# Editing a minibinder against a phage tail assembly protein

The target was a phage tail assembly protein from a Pseudomonadota bacterium.

Target sequence: MSKVSFTLPNGLEIGSEVHKEVELRDITAGDIIEANEKSREVFLTPQGPVLMCPTDKVVRNMLCRIITKLGSLKMPLSPAEFNKLSAADFDFLAEKYIEMREKSNLDALGRDNQPL

Starting binder sequence: SKKIKVYEVTVNVNVKAKTKEEVLEQLRNDPKLMAFLKRIFGDDEKQIEEWIELIYEHFFAFMLRVMGGRPFSLDQTITLLEEEN

Predicted starting complex, target first:
Amino acid sequence: MSKVSFTLPNGLEIGSEVHKEVELRDITAGDIIEANEKSREVFLTPQGPVLMCPTDKVVRNMLCRIITKLGSLKMPLSPAEFNKLSAADFDFLAEKYIEMREKSNLDALGRDNQPL
Amino acid sequence: SKKIKVYEVTVNVNVKAKTKEEVLEQLRNDPKLMAFLKRIFGDDEKQIEEWIELIYEHFFAFMLRVMGGRPFSLDQTITLLEEEN
Repeated sequence: MSKVSFTLPNGLEIGSEVHKEVELRDITAGDIIEANEKSREVFLTPQGPVLMCPTDKVVRNMLCRIITKLGSLKMPLSPAEFNKLSAADFDFLAEKYIEMREKSNLDALGRDNQPL
Repeated sequence: SKKIKVYEVTVNVNVKAKTKEEVLEQLRNDPKLMAFLKRIFGDDEKQIEEWIELIYEHFFAFMLRVMGGRPFSLDQTITLLEEEN
């Protein structure tokens, strides 16, 4: 499972072109580490700072790293370019990513789940 | 001398729940999460409830929308860096 390909429901319109064709590459440990570091948020409380990684930010930052094709656009996507996708396209991509993570985990470790 | 005490909780939700309210109920019934929030806020029930909603919004709202009722397991770590003294 080294490549996943699919078509976005809406696609990204730039000029007269609508870019719909997506390819994802395999995930590395470096991708996971960097996406989480980029996504971490600090919340100040009376007892000290609390750290959390919002799930949607982690998924977006992972997708920006692993999308190797979106139509004819030059890769990689920046977060600014990614954020122009419709909400439906984002949710579709997120579902494909989560499915890919679960399949890879089952193949490598024989477990049903893994954390994001 | 001053020390930083690290206190962590892992939140796991089985989302067969189809609504925000069902997820919030799972969070309110998580004894480790409630102990963690009580450490921060004591008996301030309003602050605890506000933080349960914040945790919902940051960890679970997205997953509920994307997974559409399909089962998943999400383990998320929330870390408090507590300064002693």

All structures and effects on binding described here were computed, not measured.

## Step 1: Trp51 to Phe, Leu54 to Tyr, Thr79 to Ile

In the binder's third helix, Trp51 lay against target Phe43, Thr45 and Val50, and Leu54 against target Phe43 and Met52. Thr79, in its second strand, shared a backbone hydrogen bond with target Leu51. Changing them to Phe, Tyr and Ile was predicted to be strongly deleterious.

Phe51 touched only target Met52, while the other two kept their partners. Among other losses, binder Phe59 gave up its hydrogen bond to target Thr55. The helix may have settled differently around the new rings, though no single edit could be blamed.

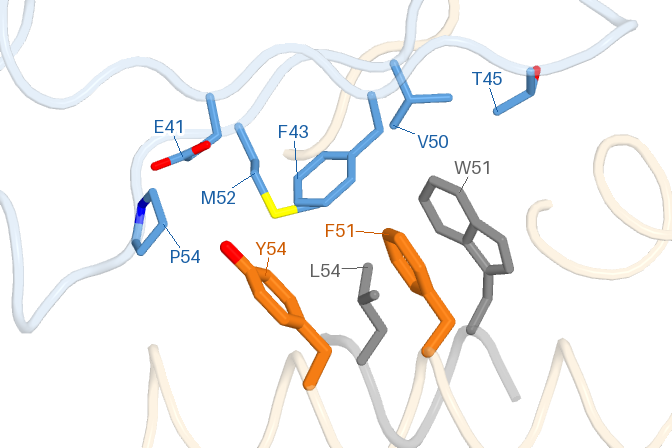
Trp51 to Phe and Leu54 to Tyr near target Phe43, Val50 and Met52, with old side chains in gray, new ones in orange and target residues in blue. Here and below, any dashes link polar atoms that lie close in one sampled model; the text follows the consensus of the predictions, so the two can differ.

## Step 2: Ile78 to Phe, Thr79 to Met, Glu83 to Tyr

These edits all fell in the binder's second strand, where Ile78 rested on target Met52, Thr79 paired with target Leu51, and Glu83 grazed target Gln47. The variant was expected to be a weaker binder.

Phe78 still met target Met52 and Met79 added packing against target Leu51, but Tyr83 had no lasting partner and binder Ile40 lost target Gln47. Extra bulk may have suited the strand poorly.

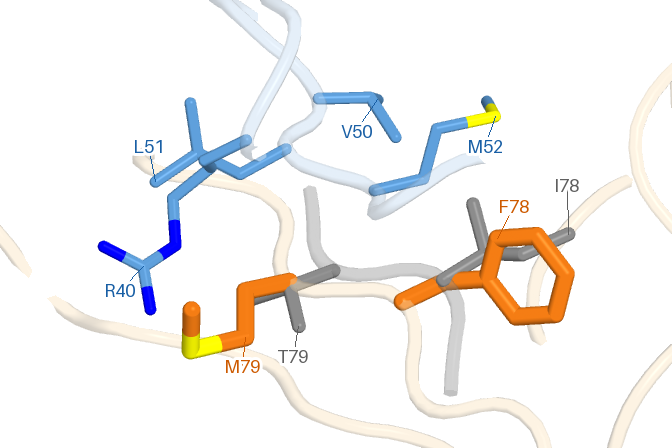
Ile78 to Phe and Thr79 to Met beside target Val50, Leu51 and Met52.

## Step 3: Trp51 to Phe

Binder Trp51, which covered target Phe43, Thr45 and Val50, was now changed alone. The edit was predicted to be neutral and was not kept.

The smaller ring settled on target Val50 and Met52, so either aromatic seemed able to serve this largely nonpolar patch. The loss in step 1 therefore probably came from the other edits or from the combination.

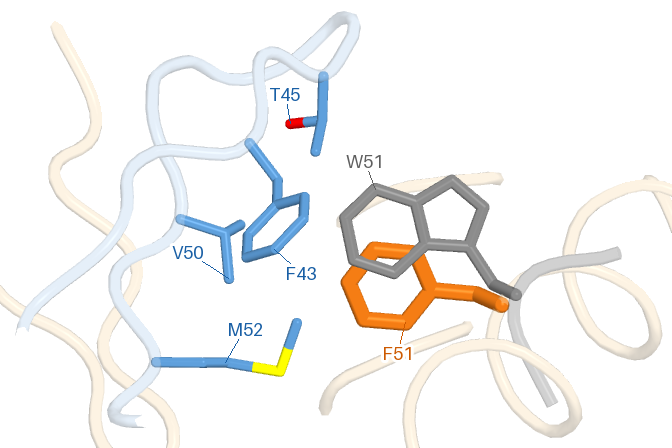
Trp51 to Phe with target Phe43, Thr45, Val50 and Met52.

## Step 4: Ile40 to Gly, Phe62 to Trp, Ile78 to Lys

Ile40, in the binder's second helix, touched target Thr45 and Gln47. Phe62, in the third, sat among target Thr55, Asp56, Val59, Phe90 and Ala94, and Ile78 lay on target Met52. Replacing all three was predicted to be severely deleterious.

No reliable bound arrangement emerged, so there were no new contacts to read. Plausibly Gly removed packing and loosened its helix, Trp overfilled a pocket, or Lys put a charge against nonpolar surface.

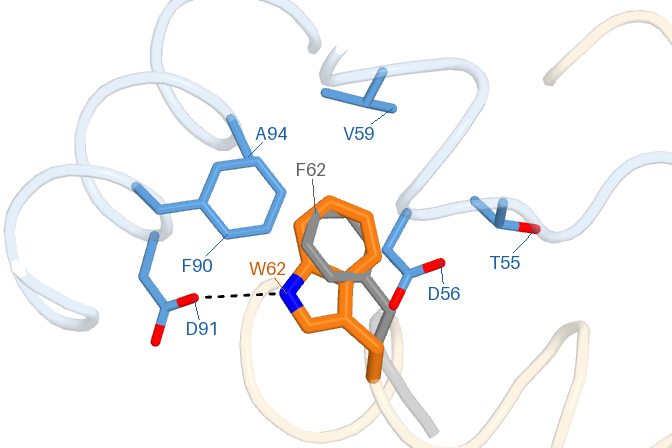
Phe62 to Trp among target Thr55, Asp56, Val59, Phe90 and Ala94.

## Step 5: Arg39 to Ser, His58 to Trp, Leu80 to Lys

Binder Arg39, in the second helix, only brushed target Gln47. His58, in the third, touched target Phe43 and Pro54 and shared a backbone hydrogen bond with target Thr55. Leu80, in the second strand, covered target Gln47, Gly48 and Val50. Predicted binding was about unchanged, and the starting design stayed.

Trp58 kept the old contacts and added target Glu41, whereas Lys80 merely skimmed target Gln47 and Pro49, and Ser39 had no steady partner. Gains and losses may have cancelled.

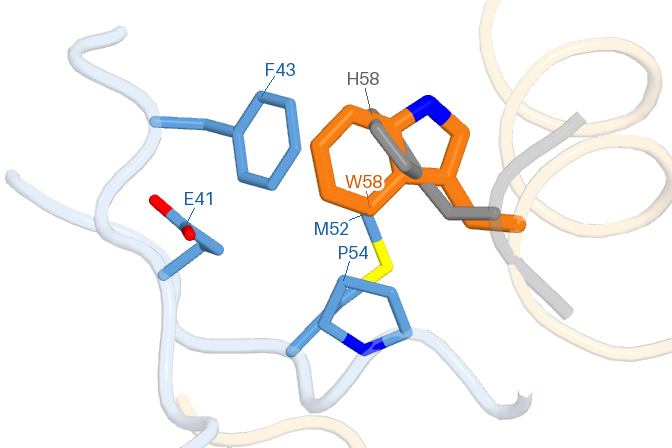
His58 to Trp near target Glu41, Phe43, Met52 and Pro54.

## Step 6: Arg70 to His

From a binder loop, Arg70 formed salt bridges with target Glu95 and Glu99. Its replacement by His was predicted to be neutral and was not carried forward.

His70 made no lasting contact with the target. Salt bridges at an interface's rim often contribute little because water solvates the separated charges well, which could explain why these were dispensable.

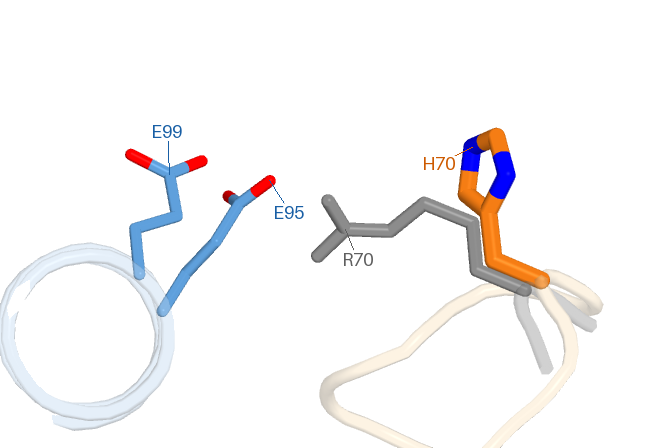
Arg70 to His opposite target Glu95 and Glu99.

## Step 7: His58 to Gln

Binder His58, which leaned on target Phe43 and Pro54, became Gln. This design was expected to be a stronger binder and became the best design so far.

Gln58 kept target Phe43 and the backbone bond to Thr55, and touched target Met52 instead of Pro54. A flexible, uncharged side chain may have fitted beside that bond more easily than the rigid rings of His or Trp, although the contacts alone did not establish why.

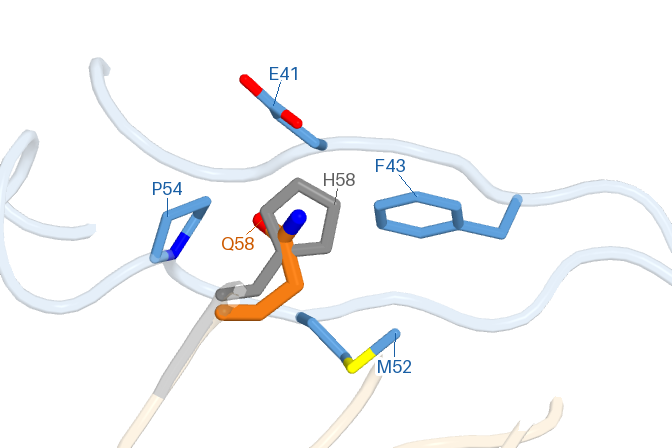
His58 to Gln near target Glu41, Phe43, Met52 and Pro54.

## Step 8: Asn12 to Ser, Glu82 to Ser, Glu83 to Met

Asn12, in the binder's first strand, had no steady target contact, while Glu82 and Glu83, late in the second, just reached target Gln47. Made on the Gln58 design, the edits were predicted to be neutral and were set aside.

Ser12 remained uninvolved, and Ser82 and Met83 still only grazed target Gln47. The two peripheral negative charges apparently mattered little.

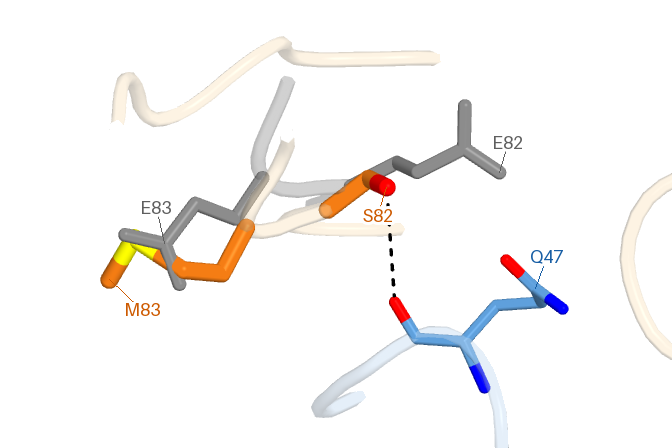
Glu82 to Ser and Glu83 to Met next to target Gln47.

## Step 9: Glu83 to Tyr

Binder Glu83, in glancing contact with target Gln47, was next edited alone. The variant was expected to bind about as well as the best design so far and was not adopted.

Tyr83 only brushed target Gln47 and Pro49, probably burying too little of its ring to help. This also pointed toward the edits at binder positions 78 and 79 as the trouble in step 2.

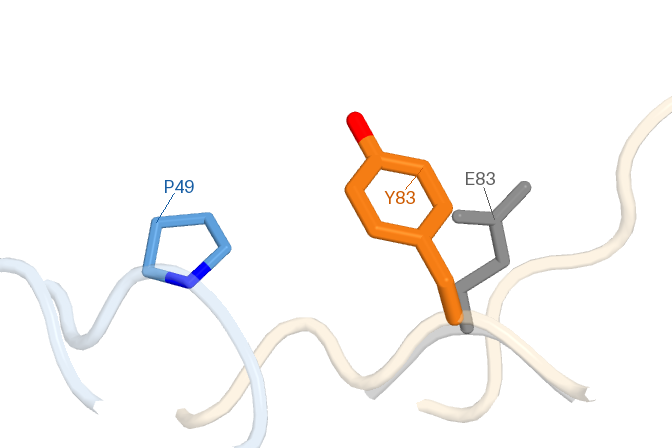
Glu83 to Tyr beside target Pro49.

## Step 10: Val6 to Ile, Asp30 to Asn, Gln76 to Arg

Binder Val6, in the first strand, and Asp30, in a loop, had no lasting target contacts. Gln76, in the second strand, hydrogen bonded to target Thr55. The three edits were predicted to be beneficial and joined Gln58 in the best design so far.

Arg76 bonded to the backbone of target Cys53, while Ile6 and Asn30 stayed off the interface. Binder Phe41 gained target Pro46, Trp51 lost a contact with target Met52, and Arg70 lost its bridge to target Glu99. Arg, a long hydrogen bond donor suited to backbone carbonyls, was the likeliest contributor, but it was never tested alone.

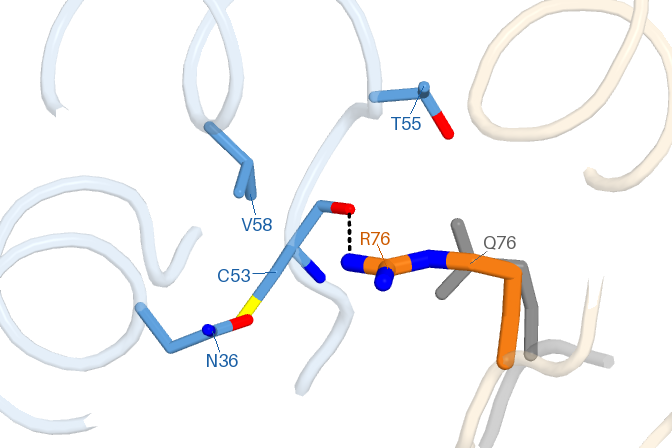
Gln76 to Arg with target Asn36, Cys53, Thr55 and Val58.

## Step 11: Ile40 to His, Phe62 to Tyr, Ile78 to Trp

Binder Ile40 touched target Thr45 and Gln47, Phe62 occupied the pocket by target Val59 and Phe90, and Ile78 met target Met52. With all three replaced, the design was expected to be a far weaker binder.

The binder could not be placed on the target with confidence. Tyr may have buried an unpaired hydroxyl, or His and Trp may have fitted badly where compact aliphatic groups had been. As in step 4, the causes could not be separated.

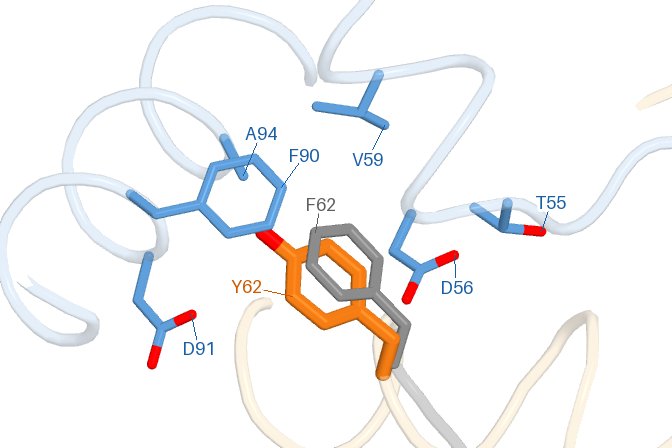
Phe62 to Tyr among target Thr55, Asp56, Val59, Phe90 and Ala94.

## Step 12: Val66 to Thr, Ile78 to Tyr, Leu80 to Met

Val66, in the binder's third helix, rested on target Ala94 and Glu95. Binder Ile78 covered target Met52, and Leu80 covered target Gln47, Gly48 and Val50. The combination was predicted to be highly deleterious.

Again the modelled complex was too uncertain to interpret. Thr brought polarity to a packing position, and Tyr brought bulk to the strand. Every variant with an aromatic at binder position 78 had lost ground, suggesting limited room there, though each carried other edits.

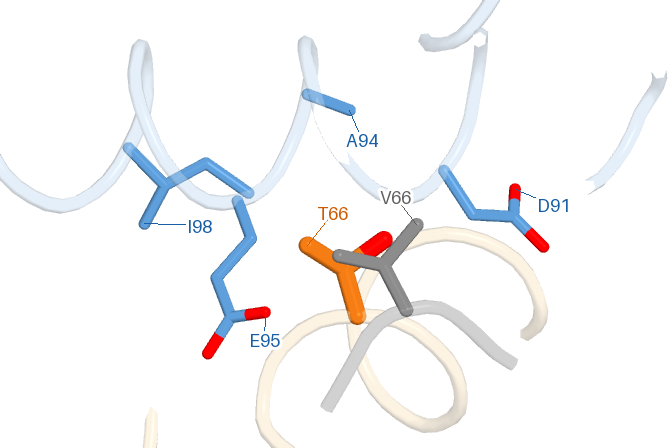
Val66 to Thr facing target Asp91, Ala94, Glu95 and Ile98.

## Step 13: Leu74 to Phe, Ile78 to Val, Leu80 to Glu

Along the binder's second strand, Leu74 grazed target Thr55, Ile78 touched target Met52, and Leu80 spanned target Gln47, Gly48 and Val50. A much weaker binder was expected from these edits.

Phe74 packed against target Thr55 and Val78 kept target Met52, but Glu80 retained only target Val50. A carboxylate on that nonpolar surface was a plausible cost. Since Lys80 had been tolerated in step 5, losing Leu was probably not the whole explanation, and the other edits may have contributed.

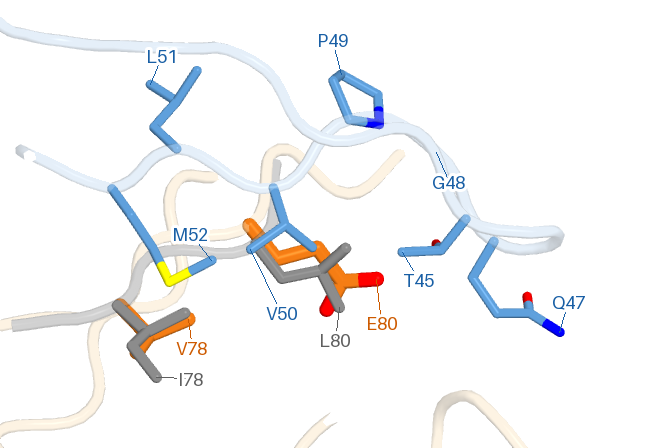
Leu80 to Glu and Ile78 to Val along target Gln47, Gly48, Val50 and Met52.

## Step 14: Phe62 to Arg

This edit changed only binder Phe62, surrounded by target Thr55, Asp56, Val59, Phe90 and Ala94. It was predicted to be strongly deleterious.

Arg62 formed salt bridges with target Asp56 and Asp91 and still touched Phe90, but lost target Thr55, Val59 and Ala94. The new charge pairs apparently could not repay the loss of a buried hydrophobic ring between two target helices.

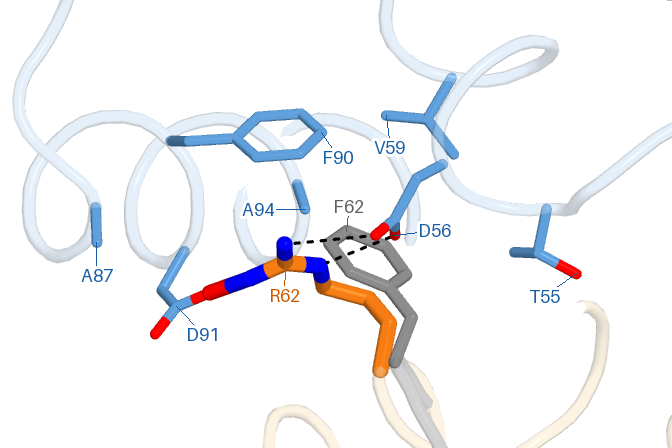
Phe62 to Arg among target Asp56, Val59, Phe90, Asp91 and Ala94.

## Step 15: Arg39 to Lys, Met67 to Gln, Leu81 to Ser

Binder Arg39 skimmed target Gln47, and Met67, in the third helix, skimmed target Ile98. Leu81, in the second strand, lay across target Pro49 and Leu51 and shared a backbone hydrogen bond with that proline. The edited design was expected to be a far weaker binder.

Lys39 and Gln67 remained marginal. Ser81 kept its backbone bond and packing with target Pro49 but no longer reached target Leu51. That lost hydrophobic cover was the most plausible cause, though the edit was not isolated.

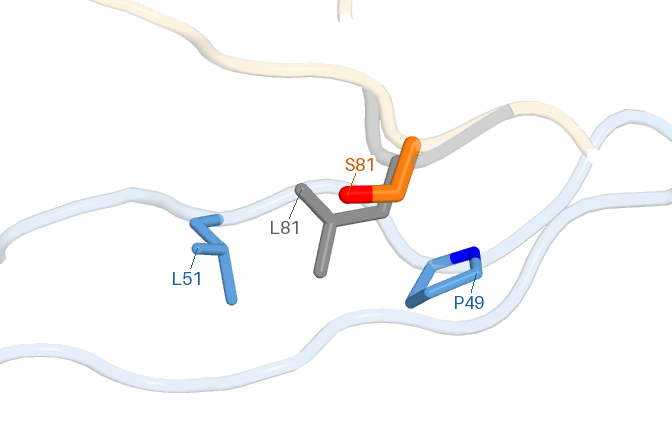
Leu81 to Ser over target Pro49 and Leu51.

## Step 16: Val66 to Ile

Binder Val66, lying on target Ala94 and Glu95, was lengthened by one carbon to Ile. The predicted effect was neutral, so Val stayed.

Ile66 additionally reached target Asp91 and Ile98. The wider contact brought no evident gain, perhaps because Val already covered the useful part of this helix surface.

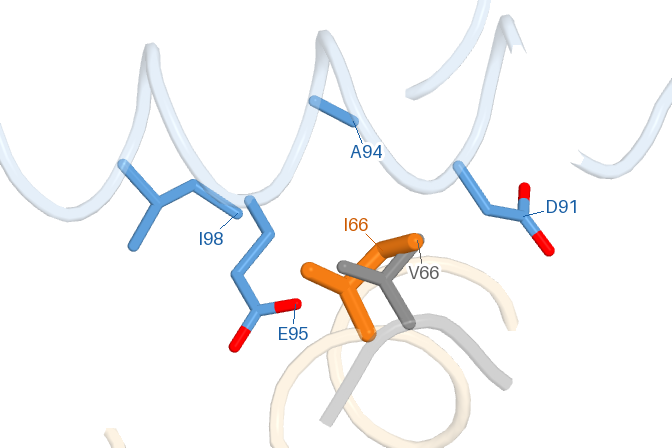
Val66 to Ile facing target Asp91, Ala94, Glu95 and Ile98.

## Step 17: Ile78 to Leu

Binder Ile78, resting on target Met52, was exchanged for its isomer Leu. This was predicted to be neutral, and Ile was retained.

Leu78 touched target Val50 as well as Met52, and binder Phe36 and Trp51 gained contacts with those two residues, respectively. An aliphatic side chain of this size seemed sufficient with either branching pattern.

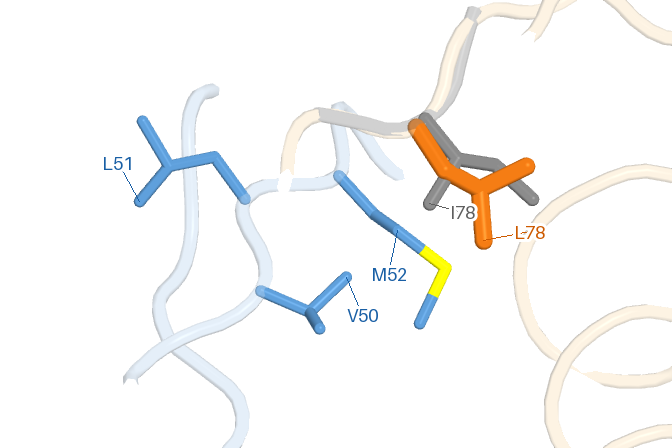
Ile78 to Leu beside target Val50, Leu51 and Met52.

## The final design and what the target wants

The best design overall came from step 10 and carried Val6 to Ile, Asp30 to Asn, His58 to Gln and Gln76 to Arg. It was expected to be a far stronger binder than the starting design, and its interface was modelled with confidence.

Final binder sequence: SKKIKIYEVTVNVNVKAKTKEEVLEQLRNNPKLMAFLKRIFGDDEKQIEEWIELIYEQFFAFMLRVMGGRPFSLDRTITLLEEEN

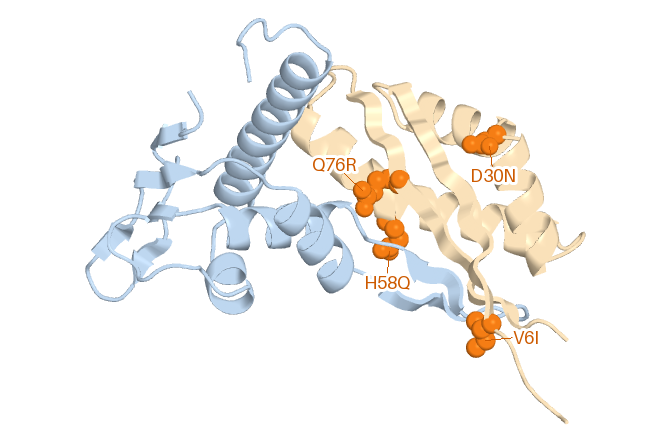
The whole final complex, with the target in pale blue, the binder in pale orange and side chains that differ from the start as orange spheres.

The predictions favored a binder that paired a strand with the target and covered the neighboring nonpolar surface. Binder Thr79 and Leu81 supplied backbone bonds to target Leu51 and Pro49. Around them, the preferred side chains were Ile or Leu at 78, Trp or Phe at 51, and probably Leu at 81, with binder Ile40, Phe41, Leu54, Phe59 and Leu80 completing the packing.

Against the target's helices, the predictions favored Phe at binder position 62, supported by Met63 and by Val or Ile at 66. The gains came with flexible polar residues near target Met52 to Thr55: Gln at binder position 58 and, less certainly, Arg at 76. Charges at binder positions 70, 82 and 83 appeared optional.

The clearest thing to avoid was trading the binder's Phe62 ring for salt bridges. On the weaker evidence of combined edits, the predictions also disfavored larger rings at 62, aromatics or Lys at 78, Gly or His at 40, Tyr at 54, Glu at 80 and Ser at 81.